User: The target is a PqqA binding protein from Alphaproteobacteria: MTDILKINESIVPKFPKHVRFRFNKPRKEWVILAPERLVKMDPIAVEILQLVDGERTVKNIASELSEKFNAPLETILADVIEMLQDLSDKGFIEENG
My starting design is an 83-residue minibinder: PKFEELPEMVFFEIMEALSIGDLKELENFFKEILKQFPDRKKELYEIIVDALEEIKALFEEFKSEKTKELIKEIYEIAERLFQ

Backbone model:
């Protein structure tokens, strides 16, 4: 795996053109949609991915979640980076800009 | 399921079938909604076609010939059941 993108606090994550993050209302679950793929997301991933808009930095995302969950920023930041790195490795997240 | 929920349900059932690579459960779902709304075959057909067109527009570049064939088969199933 050639991992050119290393997720860090300064990048602005976005969904690639071929990837959608959508709520499946009948089944009450959030999913990642890509060509030939539908992947169900757990609640923690959902919180992070709802803030991925191609404008917020990873640090901005972590700061909002830290405030929302009343949890230390540094802990949240590490979790956000880990989740987004995993999704980037799978082709579901890229850098804007 | 309520009739007004069907467009969204159909969209996701088609996506799941494409993800799995198998249309068995999708065809069963189509038969189920036809059984629930037997007097609305034309509307059900339009819902399925609209969902297929939305999916094709969202993912303009399907790389797999299998997926292109599956989409064609879904159209054929819909024509057989609802036309």
């Amino acid at each position: 795996m050639t991992d050119i993108l290393k997720i860090n606090e300064s990048i602005v994550p976005k969904f690639p053109k071929h990837v959608r993050f959508r709520f499946n209302k009948p089944r009450k679950e959030w999913v990642i949609l890509a060509p030939e793929r539908l992947v169900k997301m757990d609640p923690i991933a959902v919180e992070i991915l709802q803030l991925v808009d191609g404008e917020r930095t990873v640090k901005n995302i972590a700061s909002e979640l830290s405030e929302k969950f009343n949890a230390p920023l540094e802990t949240i930041l590490a979790d956000v980076i880990e989740m987004l790195q995993d999704l980037s490795d799978k082709g579901f997240i890229e850098e804007n800009g | 399921p309520k009739f007004e929920e069907l467009p969204e349900m159909v969209f996701f059932e088609i996506m799941e079938a494409l993800s799995i690579g198998d249309l068995k459960e999708l065809e069963n779902f189509f038969k189920e909604i036809l059984k629930q709304f037997p007097d609305r075959k034309k509307e059900l057909y339009e819902i399925i076609v609209d969902a297929l067109e939305e999916i094709k527009a969202l993912f303009e570049e399907f790389k797999s010939e299998k997926t292109k064939e599956l989409i064609k088969e879904i159209y054929e199933i819909a024509e057989r059941l609802f036309q």
Where do they meet?

Model: The site centres on the target's strand residues Leu33 and Leu38. The binder's first helix lies across them and reaches a short target helix carrying Lys25, Pro26 and Arg27. Its third and fourth helices, with the loop between them, meet the target's loop at Pro35 and Glu36. All structures and outcomes here are computed predictions, untested by experiment. Each mutant is compared with the baseline, meaning the best design so far.

User: Would ordering glutamate 16 to lysine with phenylalanine 62 to aspartate give me a better binder?

Model: Glu16, in the first helix, forms a salt bridge with the target's Arg27, and Phe62, in the third, rests on its Pro35. The prediction is a worse binder. No reliable bound arrangement emerges, so there are no new contacts to interpret. Charge repulsion or the loss of a ring against proline could be responsible.

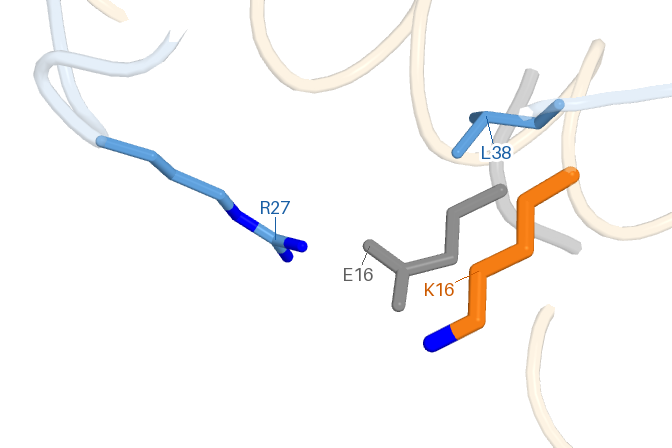
Glutamate 16 to lysine, with the old side chain gray, the new one orange, and target residues Arg27 and Leu38 blue. Each close-up shows one of several predicted models, with close polar atoms joined by dashes; the description keeps to bonds found in a majority of the models.

User: Does serine 19 to tyrosine with phenylalanine 59 to tyrosine tend to improve or spoil binding?

Model: Ser19, in the first helix, fits against the target's Arg37 and Leu38 and hydrogen-bonds to the Leu38 backbone. Phe59, in the third, covers the target's His18, Leu33, Ala34 and Pro35. The pair tends to spoil predicted binding, leaving the binder's placement uncertain. Tyrosine may be too bulky to replace a serine so near the target's backbone.

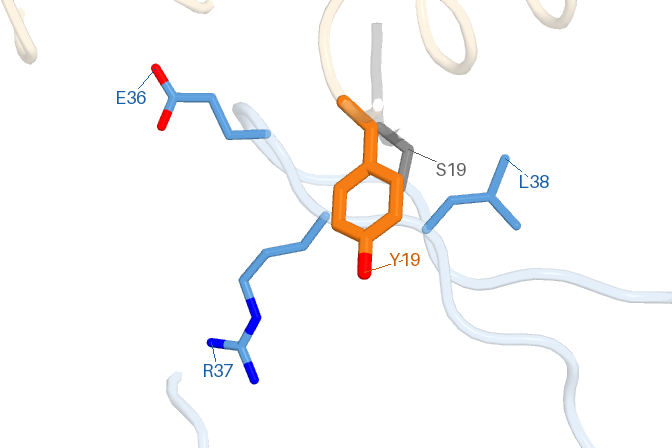
Serine 19 to tyrosine, beside the target's Glu36, Arg37 and Leu38.

User: What's the likely effect of serine 19 to histidine with glutamate 61 to leucine?

Model: Ser19 makes that backbone hydrogen bond, while Glu61, in the third helix, only grazes the target's Pro35. Likely a loss in binding, with no convincing docked structure. Both larger replacements for Ser19 fare poorly, suggesting limited room, though neither comes alone.

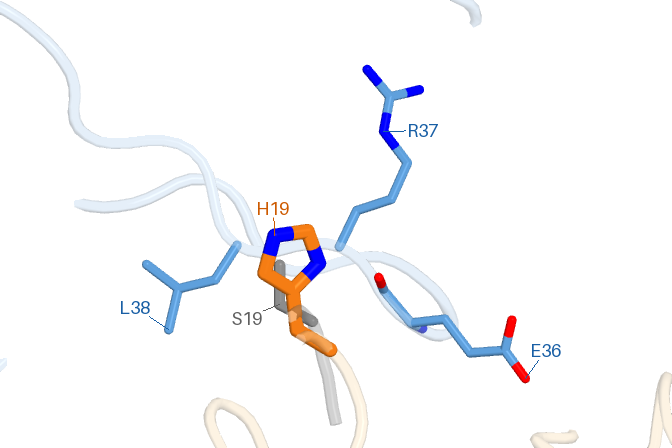
Serine 19 to histidine, beside the target's Glu36, Arg37 and Leu38.

User: Does glutamate 8 to tyrosine with phenylalanine 12 to alanine impair binding?

Model: Both sit in the first helix, Glu8 against the target's Lys25 and Pro26, and Phe12 against its Asn24 and Leu33. Yes, predicted binding is impaired, and the complex is poorly defined. Alanine probably leaves a gap where the ring covers nonpolar surface, although Tyr8 may contribute.

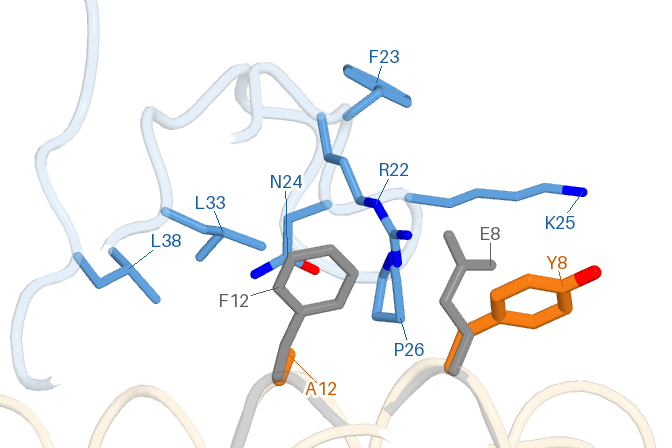
Phenylalanine 12 to alanine and glutamate 8 to tyrosine, overlaid on the baseline pose near the target's Asn24, Lys25, Pro26 and Leu33.

User: I only have budget for mutants that improve binding. Does glutamate 8 to aspartate with phenylalanine 59 to leucine qualify?

Model: Glu8 leans on the target's short helix, and Phe59 on the patch around its Pro35. This doesn't qualify; predicted binding goes down. The binder has no dependable placement, perhaps because the smaller side chains give up contact without adding anything.

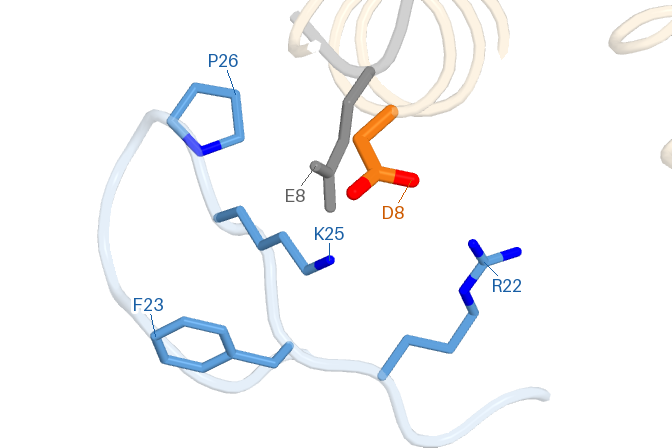
Glutamate 8 to aspartate, near the target's Lys25 and Pro26.

User: Would phenylalanine 12 to leucine with serine 64 to tyrosine give me a better binder?

Model: Phe12 lies on the target's Asn24 and Leu33, and the backbone of Ser64, in the binder's loop, hydrogen-bonds to the target's Glu36. No, expect a worse binder, without a trustworthy pose. Leucine may not fill the ring's space, or tyrosine may disturb the loop.

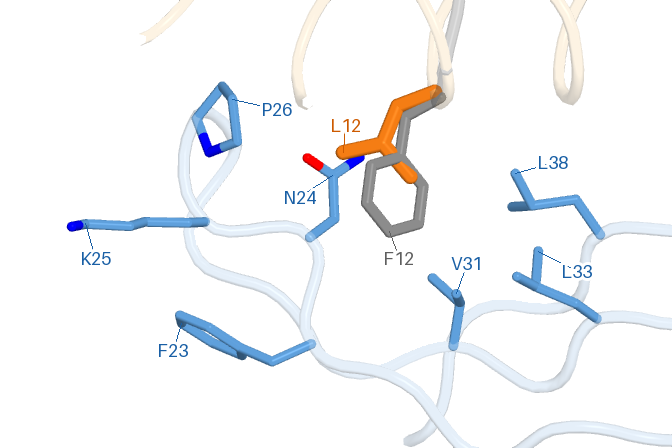
Phenylalanine 12 to leucine, overlaid on the baseline pose near the target's Asn24, Val31 and Leu33.

User: Does glutamate 13 to aspartate with lysine 63 to phenylalanine tend to improve or spoil binding?

Model: Glu13, in the first helix, forms a salt bridge with the target's Arg27, and the loop residue Lys63 brushes the target's Glu36. The pair tends to improve predicted binding, so both edits enter the baseline.

Asp13 keeps the bridge, and Phe63 still hardly meets Glu36. Elsewhere, the binder's Glu16 switches its salt bridge from the target's Arg27 to its Lys40, Glu5 reaches the target's Pro26, and Phe12 gains the target's Arg22. The shorter acid may let the helix settle differently, but neither edit can be credited alone.

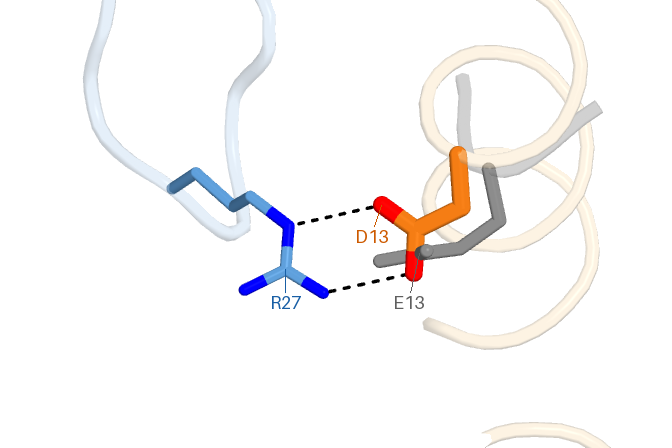
Glutamate 13 to aspartate, beside the target's Arg27.

User: What's the likely effect of phenylalanine 59 to aspartate with glutamate 61 to glutamine?

Model: Phe59 still covers the target's His18, Leu33, Ala34 and Pro35, while Glu61 has no consistent contact. Likely a large gain in binding, and both edits join the baseline.

Asp59 stays against Pro35 and forms a salt bridge with the target's Arg20; Gln61 just skims His18. The binder's Met9 gains contact with the target's Arg27, and Glu16 with its Leu38, while the binder's Glu8 and Phe11 lose their packing against Lys25 and Leu33, respectively. The new charge pair plausibly outweighs the lost ring, and neither tyrosine nor leucine could supply it. Gln61 may help too.

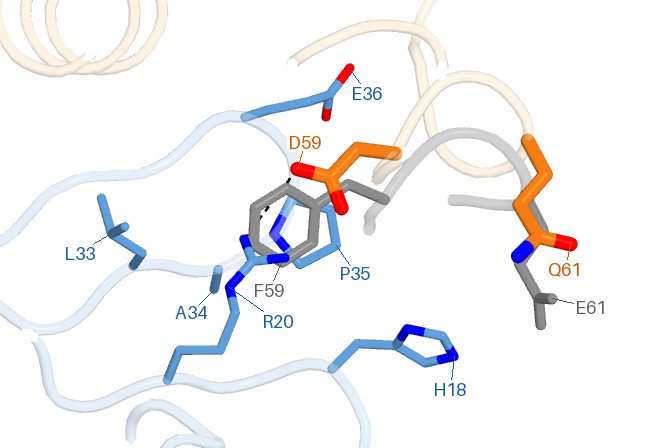
Phenylalanine 59 to aspartate and glutamate 61 to glutamine, near the target's His18, Arg20 and Pro35.

User: Does glutamate 16 to glutamine with lysine 41 to alanine impair binding?

Model: Glu16 now rests on the target's Leu38 and pairs with its Lys40. Lys41, in the binder's third helix, has no stable target contact. Yes, predicted binding is severely impaired, with no reliable pose. Glutamine keeps the size but removes the charge, which points toward the salt bridge.

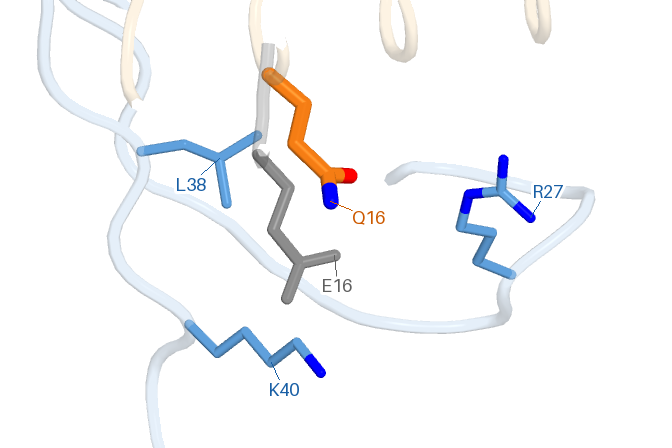
Glutamate 16 to glutamine, near the target's Arg27, Leu38 and Lys40.

User: Does glutamate 16 to glutamine with glutamine 83 to asparagine qualify for my budget?

Model: Glu16 bridges to the target's Lys40, while Gln83, at the binder's tail, has no regular target partner. It doesn't; predicted binding falls sharply, and the docking is uncertain. Such a mild tail edit makes position 16 the likelier cause.

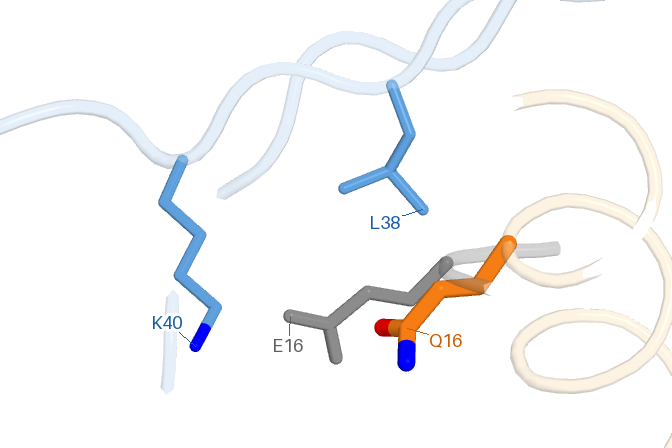
Glutamate 16 to glutamine, beside the target's Leu38 and Lys40.

User: Would ordering glutamate 16 to glutamine with asparagine 28 to lysine give me a better binder?

Model: Unlike Glu16, Asn28, in the second helix, makes no lasting target contact. No, the prediction is a much worse binder with no clear placement. Both edits make it more positive, which may suit this basic site poorly.

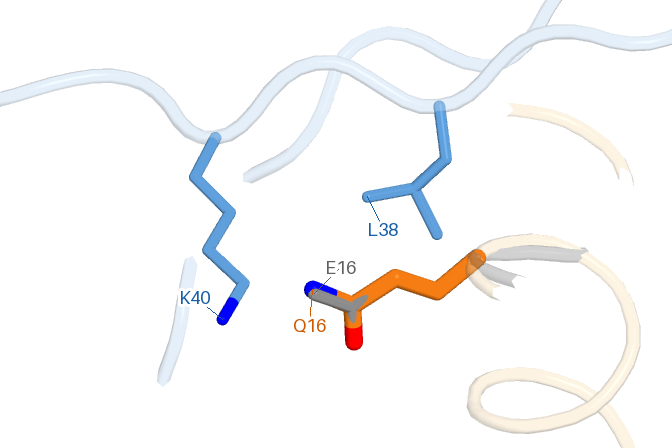
Glutamate 16 to glutamine, overlaid on the baseline pose beside the target's Leu38 and Lys40.

User: Does glutamate 16 to glutamine with leucine 34 to lysine tend to improve or spoil binding?

Model: Glu16 holds the target's Lys40; Leu34, in the binder's second helix, doesn't consistently touch the target. The pair tends to spoil predicted binding badly, leaving no credible complex. Besides the missing acid, lysine might disturb the binder's own packing.

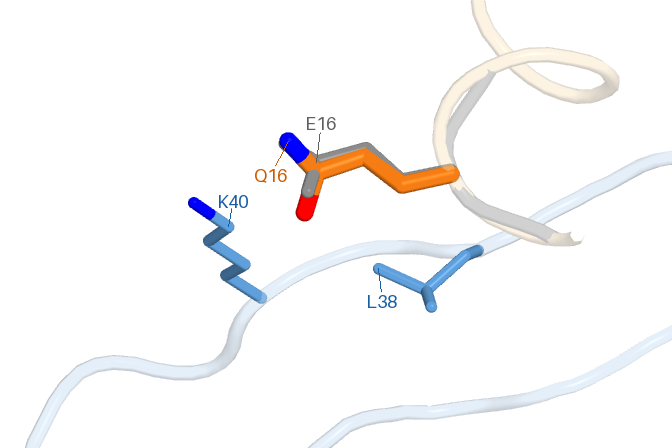
Glutamate 16 to glutamine, placed on the baseline pose with the target's Leu38 and Lys40.

User: What's the likely effect of glutamate 16 to glutamine with isoleucine 20 to aspartate?

Model: Ile20 sits one helical turn from Glu16 and its salt bridge, with no stable target contact. Likely a loss in binding, though milder than with the preceding glutamine mutants. Gln16 stays on the target's Leu38 but loses the bridge to Lys40. Asp20 might partly compensate by restoring negative charge nearby, but it makes no consistent contact to confirm that.

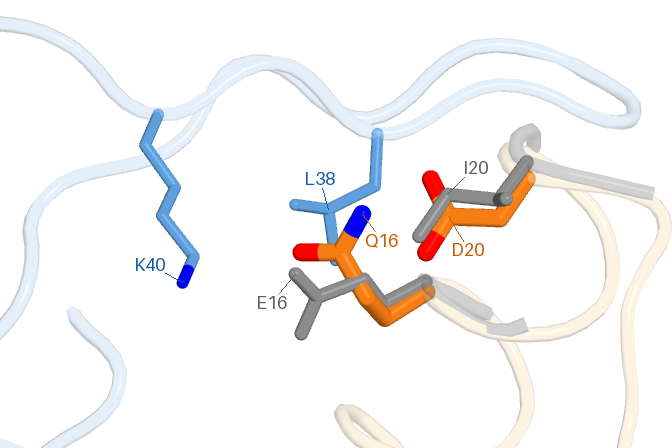
Glutamate 16 to glutamine and isoleucine 20 to aspartate, near the target's Leu38 and Lys40.

User: Does glutamate 16 to glutamine with glutamate 65 to proline impair binding?

Model: Glu16 meets the target's Leu38 and Lys40, while Glu65, opening the fourth helix, has no fixed target partner. Yes, predicted binding is greatly impaired, and no dependable pose remains. Proline could alter the adjoining loop, but Gln16 loses with every companion, strongly suggesting that the charge at position 16 matters.

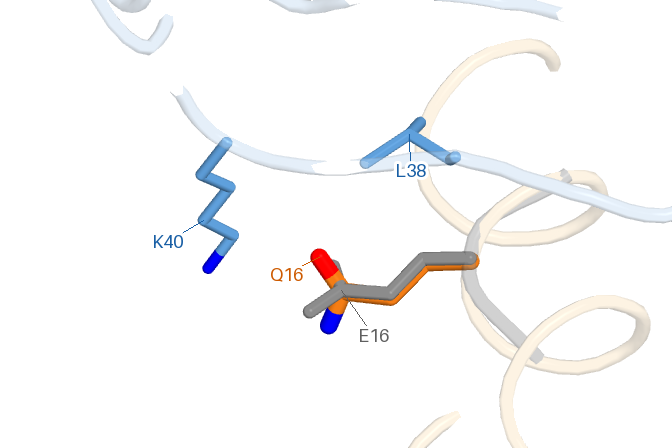
Glutamate 16 to glutamine, superimposed on the baseline pose by the target's Leu38 and Lys40.

User: Does phenylalanine 12 to methionine with phenylalanine 29 to asparagine qualify for my budget?

Model: Phe12 now nestles among the target's Arg22, Asn24, Val31 and Leu33. Phe29, in the second helix, only grazes its Arg27. It doesn't; predicted binding drops steeply, with no convincing docking. Flexible methionine may be a poor substitute for a flat ring, and Asn29 could weaken the binder's core.

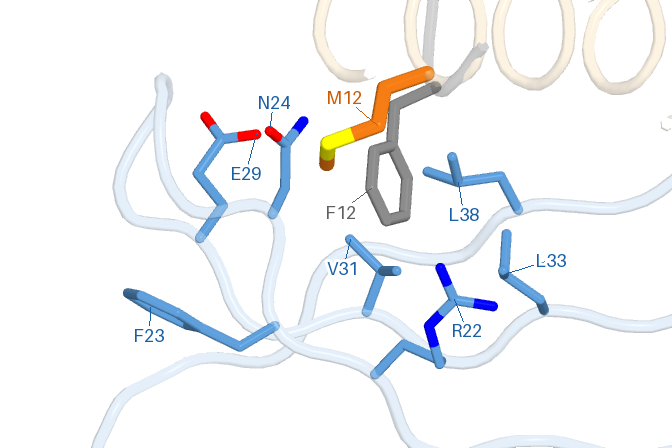
Phenylalanine 12 to methionine, overlaid on the baseline pose among the target's Arg22, Asn24, Val31 and Leu33.

User: Would ordering phenylalanine 63 to methionine with serine 64 to arginine give me a better binder?

Model: Phe63 scarcely meets the target's Glu36, whereas Ser64 hydrogen-bonds to it through both backbone and side chain. No, expect a much worse binder, its placement unresolved. Arginine offers a complementary charge, but probably cannot reproduce serine's close geometry. Met63 may also contribute.

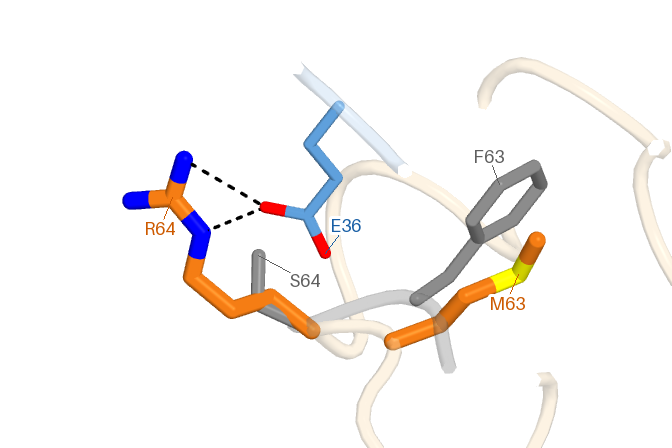
Serine 64 to arginine and phenylalanine 63 to methionine, beside the target's Glu36.

User: Which design is best overall?

Model: The baseline carrying glutamate 13 to aspartate, lysine 63 to phenylalanine, phenylalanine 59 to aspartate and glutamate 61 to glutamine. It has a confidently modelled interface and is predicted to bind far better than the start: PKFEELPEMVFFDIMEALSIGDLKELENFFKEILKQFPDRKKELYEIIVDALEEIKALDEQFFSEKTKELIKEIYEIAERLFQ

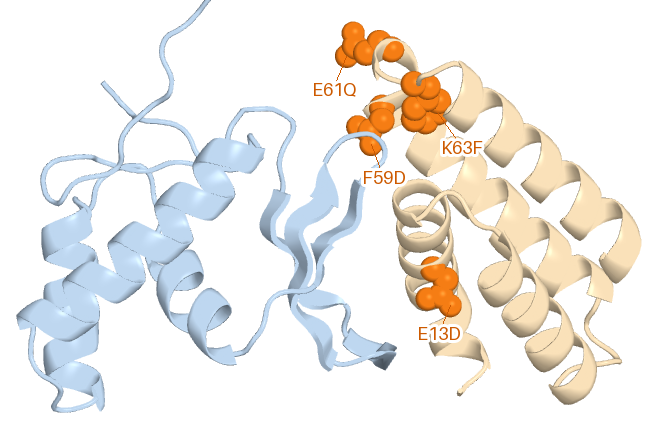
The whole final complex, with the target pale blue, the binder pale orange, and side chains that differ from the start as orange spheres.

User: What does this target want from a binder?

Model: The predictions favor acids facing the target's basic residues: Asp13 for Arg27, Glu16 for Lys40 and Asp59 for Arg20. They also favor nonpolar cover, with the binder's Phe12 over the target's Val31 and Leu33, Met15 on Leu33 and Leu38, Met9 on Pro26, and Phe62 on His18 and Pro35. Small hydroxyl side chains suit the close approaches, where the binder's Ser19 bonds to the target's Leu38 backbone, and Ser64 and Thr67 to its Glu36.

They disfavor neutralizing or reversing the binder's charge at position 16, removing the rings at 12 or 62, and putting bulky residues at 19 or 64. Because the edits come in pairs, each single-position preference remains an inference.